A binder for this site had to grip a mostly helical surface where aliphatic and aromatic side chains sit among charged ones, and where a run of small residues offers little besides backbone. The target was an HTH domain-containing protein from Candidatus Aenigmatarchaeota archaeon, and the binder was a nanobody.

Target sequence: MKNNFRERILELLKSRPDGLTILDISIQLRANRNTITKYIYELSGAGVINQRRIGVAKLCSLSKYARRDK

Starting nanobody: QVQLVESGGGLVQAGGSLRLSCAASGSGFTILGSGWYRQAPGKERELVAAILRSGSTQYADSVKGRFTISRDNAKNTVYLQMNSLKPEDTAVYYCNFGVRYSGAGPPDIERYWGKGTPVTVSS

Modelled complex:
């Protein structure tokens, strides 16, 4: 069966609207962190996900830019 | 700096088609990906379609099978072909590019938005 990390990342983030770090994502998907970082970078470049810093953590979440951020 | 110019919007009857274009101008950057978002009056801006650096695409469920995102890398341009338009597709459509400037490394992504192009679909 084909292992599609993009789809698995998006499915995971859909269930976690408050976001996950790259480490959290790699642990939950049982995947190499460098692999997850590559997909996060690609998805972020296209605006499909956003990353935001909260303290020392950087959280990845599905893009909800439809809201007007202030 | 990157500047984005959208075109192709307008008024169209339900069932009709439109093709949106968005060109990025400027120099010293690499495009990492691009997408189209839309915002209807009184609603939040939502993702419509995205094309990743690899060429892989992502669509909102509401537009799958009707809209197609594509790009011309030589012209730094992204397109949205919108077929079988419905009144609920009425919105201002914004293009978006994620870029990296020369000398910056991952994950430094700068995001630029177009001014928006109105699309009205009448019954």
């Amino acid at each position: 069966m084909k292992n599609n990390f993009r789809e698995r990342i998006l499915e995971l983030l859909k269930s976690r609207p408050d976001g996950l770090t790259i480490l959290d994502i790699s642990i939950q998907l049982r995947a190499n962190r460098n692999t997850i970082t590559k997909y996060i970078y690609e998805l972020s470049g296209a605006g499909v996900i956003n990353q935001r810093r909260i303290g020392v953590a950087k959280l990845c979440s599905l893009s909800k830019y439809a809201r007007r951020d202030k | 700096q990157v500047q984005l110019v959208e075109s192709g919007g307008g008024l169209v009857q339900a069932g009709g088609s439109l093709r949106l274009s968005c060109a990025a101008s400027g120099s010293g950057f690499t495009i990492l990906g691009s997408g189209w978002y839309r915002q209807a009056p009184g609603k939040e801006r939502e993702l419509v379609a995205a094309i990743l650096r690899s060429g892989s695409t992502q669509y909102a469920d509401s537009v799958k099978g009707r809209f197609t995102i594509s790009r011309d890398n030589a012209k730094n341009t992204v397109y949205l072909q919108m077929n079988s338009l419905k009144p609920e597709d009425t919105a201002v459509y914004y293009c978006n590019f994620g870029v990296r400037y020369s000398g910056a490394g991952p994950p430094d992504i700068e995001r630029y938005w177009g001014k928006g192009t109105p699309v009205t679909v009448s019954s």

All structures and binding changes came from computation, not from experiment. Numbering runs sequentially along each chain and follows no antibody scheme. Each mutant was made from the best design so far, called the template, and compared with it.

The first mutant changed Leu32 to Arg in CDR1 and Pro107 to Trp in CDR3. The leucine had rested against target Tyr41, while the proline had grazed target Tyr41 and Lys58. Predicted affinity for this pair was compromised. No reliable pose emerged, so the contacts could not explain the loss.

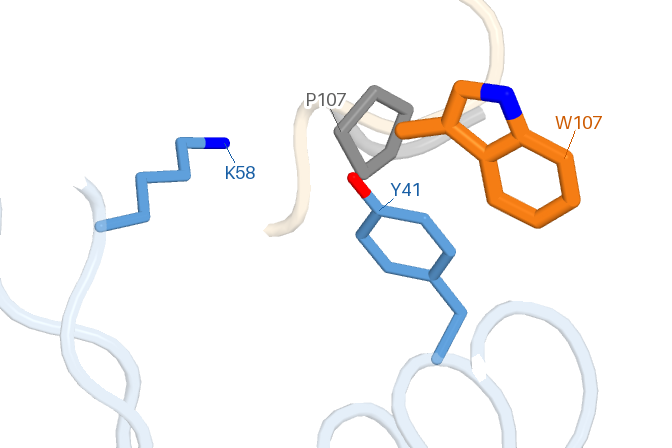
Pro107 to Trp beside target Tyr41 and Lys58, with the old side chain gray, the new one orange and target residues blue. Dashes in these pictures mark polar contacts in a single prediction; the description keeps to bonds found in a majority of the models.

In CDR3, Asn96 to Asp, Gly98 to Phe, Arg100 to Ser and Pro106 to Phe came together. Asn96 had brushed target Ala46 and Gly47, Gly98 had shared a backbone hydrogen bond with target Gly45, and the others had engaged target Tyr41. The binder was now expected to bind less readily. Its placement was uncertain, but replacing both a hydrogen-bonding and a packing partner of Tyr41 may have contributed.

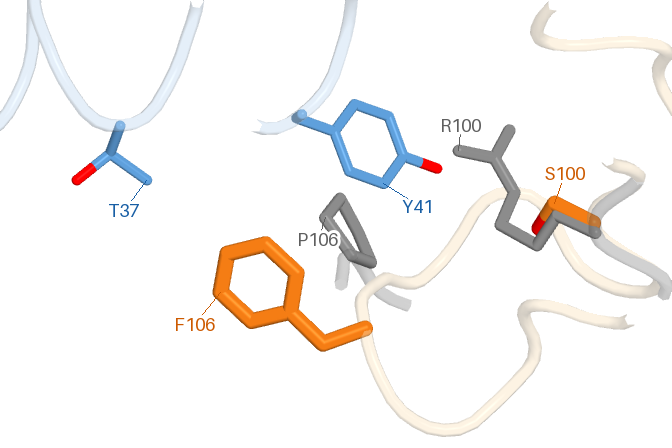
Pro106 to Phe and Arg100 to Ser, overlaid on the template's pose near target Thr37 and Tyr41.

The next mutant combined Gly35 to Arg, Ser54 to Tyr, Ile109 to Val and Arg111 to Tyr. On the target, Gly35 had skimmed Ala46, Ser54 had hydrogen-bonded to Glu42, Ile109 had covered Tyr41, Ser44 and Gly45, and Arg111 had bonded to the Ser44 backbone. The computed verdict was worsened binding. Without a dependable structure, no single substitution could be blamed.

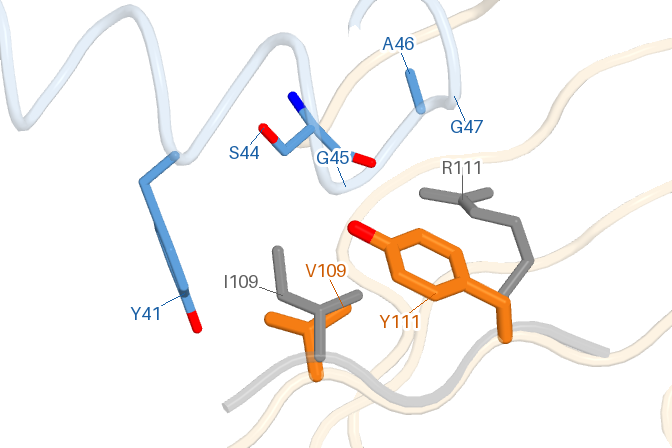
Arg111 to Tyr and Ile109 to Val, overlaid on the template's pose near target Tyr41, Ser44 and Gly45.

CDR2 then received Leu52 to Phe and Gln58 to Tyr. The leucine had lain against target Arg6, Glu42 and Ala46, and the glutamine had just reached target Leu10 and Val48. Predicted affinity was essentially unaltered, and the template stayed. Phe52 added target Leu43 and Tyr58 settled against Leu10, but binder Leu32 slipped from target Tyr41 to Gly45, so gains and losses may have cancelled.

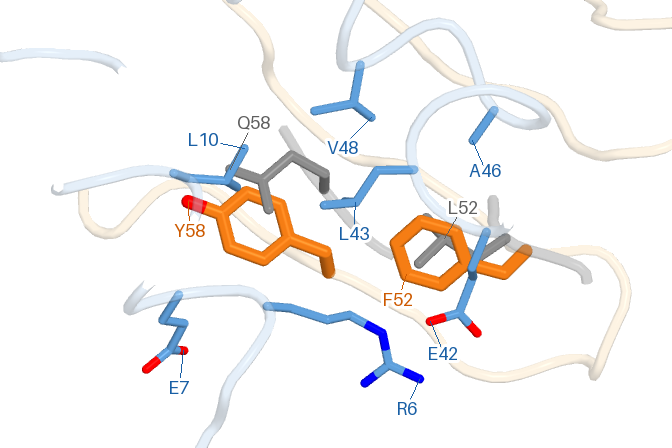
Leu52 to Phe and Gln58 to Tyr among target Arg6, Leu10, Glu42 and Leu43.

Leu32 to Asn and Arg111 to Asn replaced residues that had met the target's Tyr41 and Ser44 backbone, respectively. This binder was modelled as binding less readily. The short amides may have lacked reach, though no trustworthy pose supported that reading.

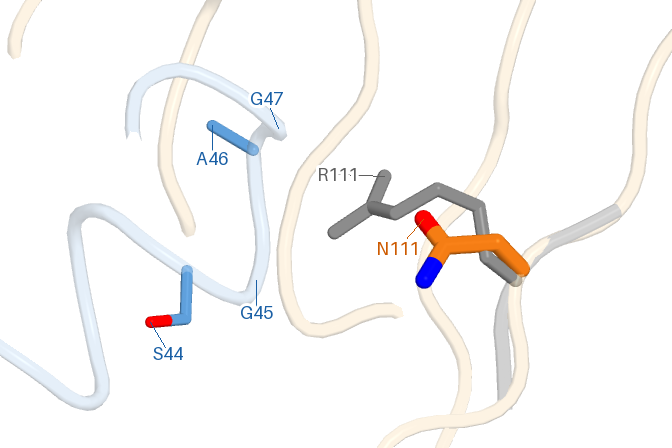
Arg111 to Asn, overlaid on the template's pose near target Ser44 through Gly47.

Leu32 to Arg and Pro107 to Trp returned alongside Gly98 to Arg. The leucine and, faintly, the proline had touched target Tyr41, while the glycine had bonded to the backbone of target Gly45. The predicted verdict was worsened binding. The complex was too poorly defined to show why.

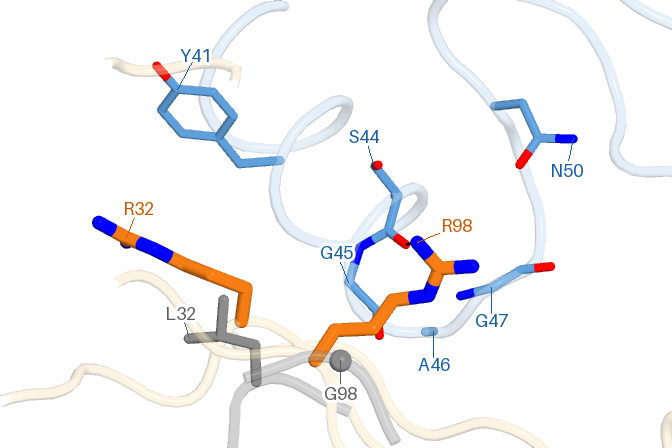
Gly98 to Arg and Leu32 to Arg near target Tyr41, Ser44, Gly45 and Gly47.

Another mutant paired Gly33 to Ser in CDR1 with Pro107 to Val. Both old residues had made only glancing contact, the glycine with target Gly45 and Ala46 and the proline with target Tyr41 and Lys58. Computed affinity was compromised. The pose was unresolved, but there may have been little room for a side chain at binder position 33.

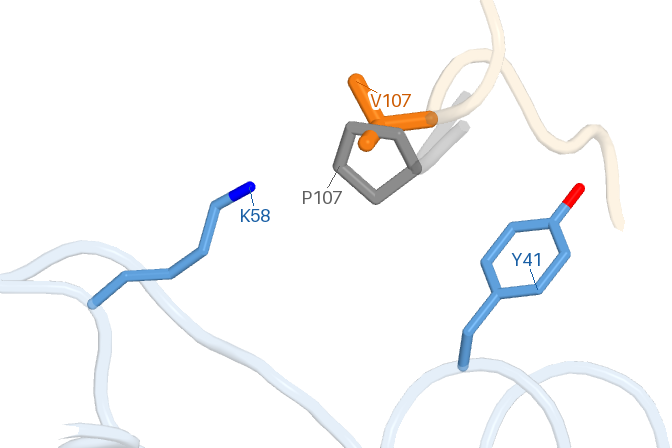
Pro107 to Val, overlaid on the template's pose near target Tyr41 and Lys58.

Gly33 to Asn came with Asn96 to Ile, at positions that had lightly touched the target's Gly45 to Gly47 stretch. The nanobody was expected to bind less readily. It could not be placed reliably, so crowding at the former glycine remained a guess.

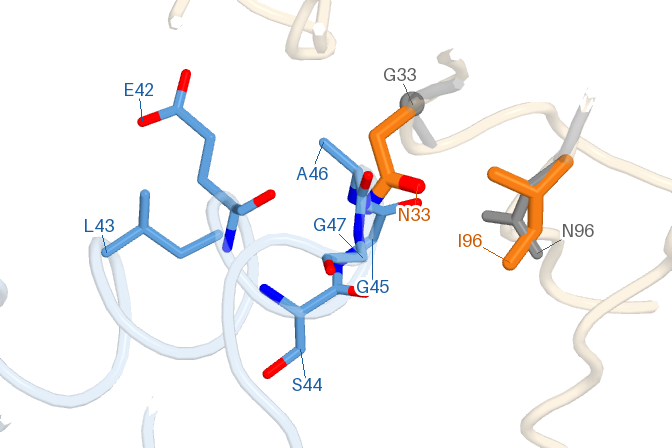
Gly33 to Asn and Asn96 to Ile, overlaid on the template's pose near target Glu42 through Gly47.

Leu32 to Arg was next joined by Leu52 to Ala and Ser56 to Trp in CDR2. Leu32 had leaned on target Tyr41 and Leu52 on target Arg6, Glu42 and Ala46, while Ser56 had scarcely reached Arg6. The computed verdict was greatly improved binding, and this mutant became the template. Trp56 spread across target Arg6, Leu10, Leu43 and Val48, Ala52 kept Glu42, and Arg32 only grazed target Gly45 and Ala46. Hydrogen bonds from binder Gly98 and Arg100 disappeared. Covering a hydrophobic patch with the indole probably outweighed those losses, perhaps with alanine making room, although neither substitution was tested alone.

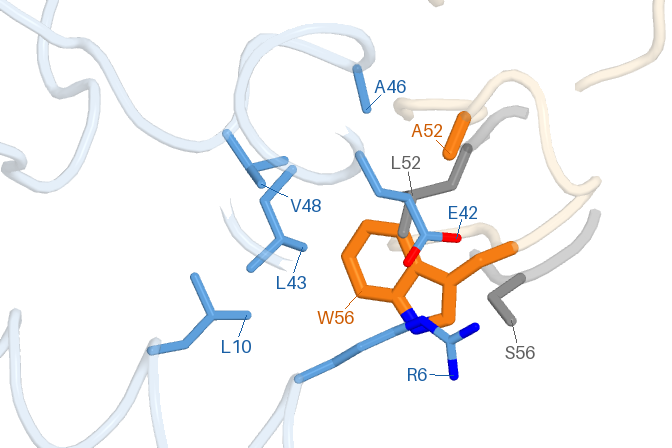
Ser56 to Trp and Leu52 to Ala among target Arg6, Leu10, Glu42, Leu43 and Val48.

That template received Ala50 to Asp, Ile51 to Gly, Gly98 to Arg and Glu110 to Asn. Ala50 had sat against target Ala46, which Ile51 had brushed; Gly98 had skimmed target Gly45, and Glu110 had lacked a lasting partner. Predicted affinity was severely compromised. No clear pose resulted, but burying a carboxylate or loosening CDR2 with glycine could have been costly.

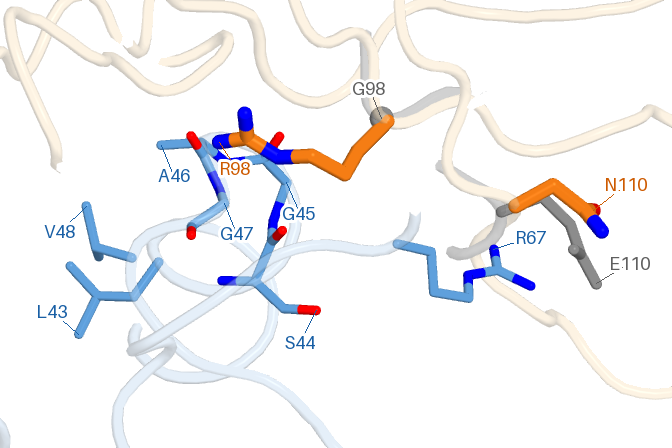
Gly98 to Arg and Glu110 to Asn, overlaid on the template's pose near target Leu43 through Val48.

Gly98 to Arg and Pro107 to Trp were then made as a pair. The glycine had lightly met target Gly45, and the proline had rested on target Tyr41. The binder was now predicted to bind more readily, and both substitutions were kept. Arg98 lay against target Gly47, and Trp107 reached target Ile22, Thr37, Ile40, Tyr41 and Gln51. Binder Arg32 gained packing and a hydrogen bond to the Tyr41 backbone, while binder Arg111 lost its hydrogen bonds. Arg32, Arg98 and Trp107 together had hurt the starting design, so their value apparently depended on the remodelled CDR2.

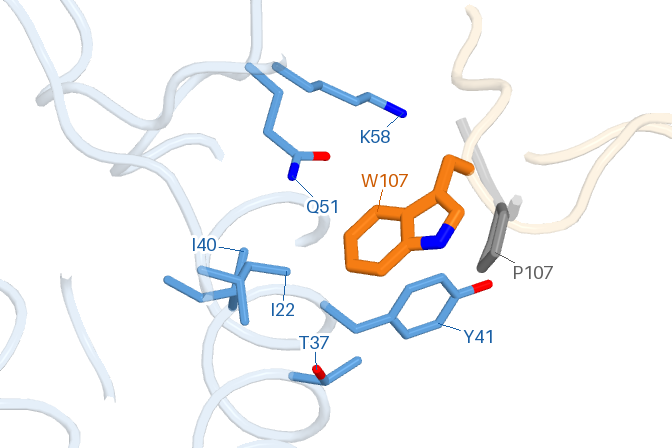
Pro107 to Trp among target Ile22, Thr37, Ile40, Tyr41 and Gln51.

Arg32 to Thr and Gln58 to Leu followed. The arginine had held target Tyr41 and Gly45, and the glutamine had grazed target Leu10 and Val48. The modelled verdict was worsened binding. Leu58 packed against both its neighbours, but Thr32 engaged only Gly45, and the binder's Trp56 and Trp107 lost some packing. Threonine was probably too short to span to Tyr41.

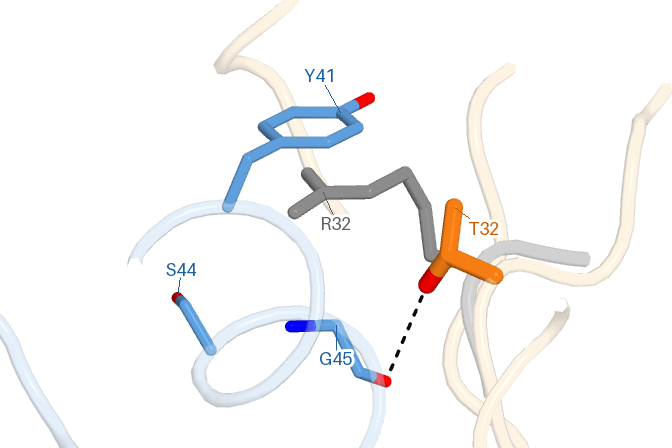
Arg32 to Thr beside target Tyr41, Ser44 and Gly45.

The next mutant carried Ser34 to Met, Gln58 to Tyr, Ser102 to Pro and Arg111 to Glu. On the target, Ser34 had faintly touched Ala46, Gln58 Leu10 and Val48, and Arg111 Asn50; Ser102 had made no stable contact. Predicted affinity improved, and all four entered the template. Tyr58 packed against Leu10 and Val48, while the other new residues touched little or nothing. Binder Leu47 also reached Val48, and binder Arg98 hydrogen-bonded to the backbone of target Ser44 and Gly45. Fuller cover of the hydrophobic patch was a plausible cause, but indirect effects of the other substitutions could not be excluded.

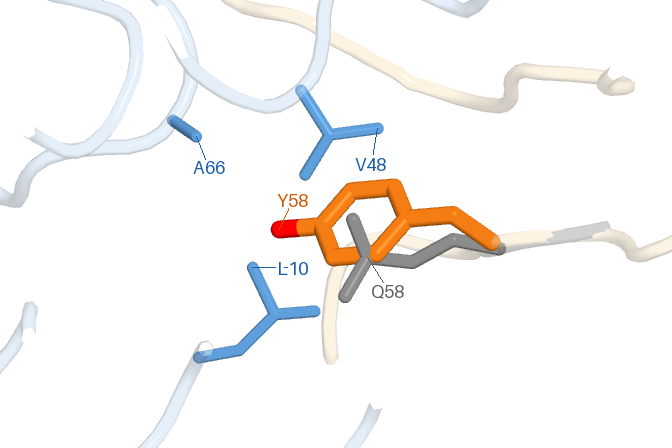
Gln58 to Tyr beside target Leu10, Val48 and Ala66.

Arg32 to Tyr, Trp56 to Ser and Trp107 to Asp came next. The arginine had gripped target Tyr41 and Gly45, Trp56 had covered the target's Leu10 patch and hydrogen-bonded to its Glu7, and Trp107 had lain across the surface around target Ile40. This binder was expected to bind far less readily. Tyr32 kept only Gly45, Ser56 hydrogen-bonded to target Arg6, and Asp107 formed a salt bridge with target Lys58. These polar links, which compete with water, seemingly could not replace broad aromatic packing.

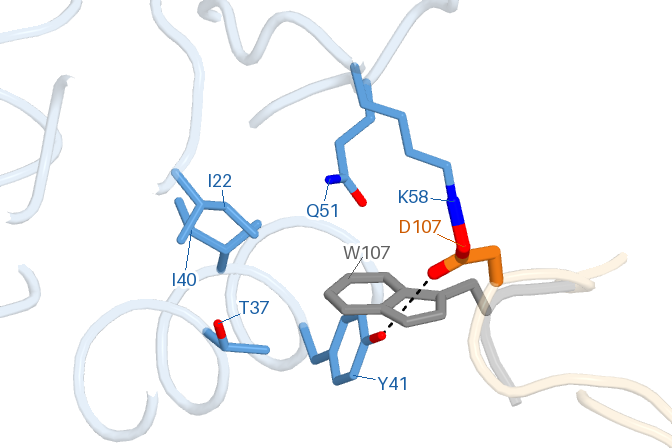
Trp107 to Asp near target Ile22, Ile40, Tyr41 and Lys58.

Gly33 to Phe, Ala52 to Tyr, Ser54 to Lys and Ile109 to Tyr were tried together. The glycine had paired backbones with target Gly45, the alanine and serine had engaged target Glu42, and the isoleucine had skimmed target Ser44 and Gly45. The computed verdict was greatly worsened binding. The new rings all found contacts, but the pose shifted, Lys54 had no steady partner, and binder Arg32 lost its hold. The added bulk probably prevented a close backbone approach.

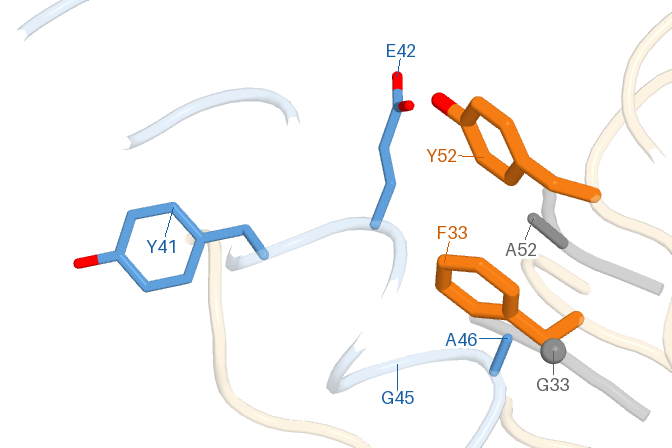
Gly33 to Phe and Ala52 to Tyr near target Tyr41, Glu42, Gly45 and Ala46.

Another mutant combined Arg32 to Trp, Ser54 to Arg, Tyr58 to Arg and Arg98 to His. The old arginines had bonded to target backbone at Tyr41, Ser44 and Gly45, the serine had bonded to target Glu42, and the tyrosine had covered target Leu10 and Val48. Predicted affinity was severely compromised. In a shifted pose, Trp32 packed around Tyr41, Arg54 formed a salt bridge with Glu42, Arg58 left Leu10 for target backbone, and His98 kept the Ser44 bond. Binder Gly33, Arg45 and Leu47 lost contacts, suggesting that the new interactions came at the expense of overall fit.

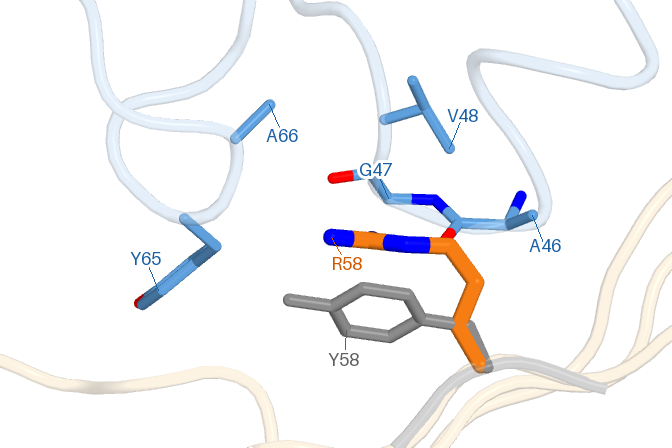
Tyr58 to Arg near target Ala46, Gly47 and Val48, with the template overlaid on the mutant's pose.

The best design was the thirteenth mutant, predicted to bind far better than the start. It carried Leu32 to Arg, Ser34 to Met, Leu52 to Ala, Ser56 to Trp, Gln58 to Tyr, Gly98 to Arg, Ser102 to Pro, Pro107 to Trp and Arg111 to Glu.

Final nanobody: QVQLVESGGGLVQAGGSLRLSCAASGSGFTIRGMGWYRQAPGKERELVAAIARSGWTYYADSVKGRFTISRDNAKNTVYLQMNSLKPEDTAVYYCNFRVRYPGAGPWDIEEYWGKGTPVTVSS

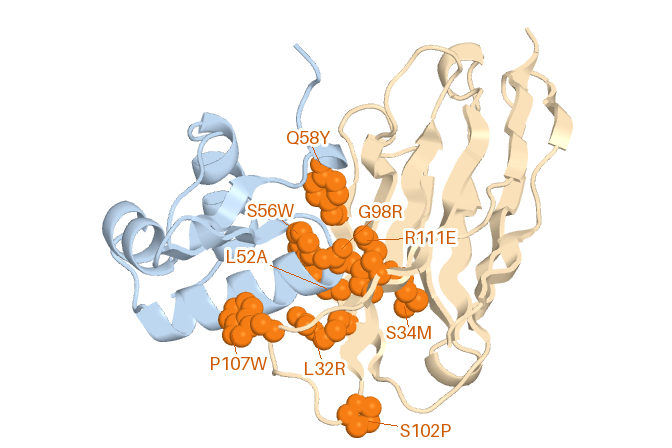
The final complex, with the target pale blue, the binder pale orange and side chains that differ from the start as orange spheres.

The predictions favored large aromatics on two target patches: binder Trp56 and Tyr58 over Arg6, Leu10, Leu43 and Val48, and binder Trp107 over Ile22, Thr37, Ile40 and Tyr41. Between them, they favored long hydrogen-bond donors, binder Arg32 and Arg98, against the target's backbone, although these and Trp107 paid off only in designs carrying Ala52 and Trp56. Small residues suited the closest approach, with binder Gly33 against target Gly45 and binder Ala52 and Ser54 at target Glu42. The nanobody's framework residues Tyr37, Arg45, Leu47 and Trp113 completed the interface around target Tyr65. The predictions disfavored mutants that put a side chain at binder position 33, crowded the centre, or traded aromatic packing for salt bridges and small polar contacts.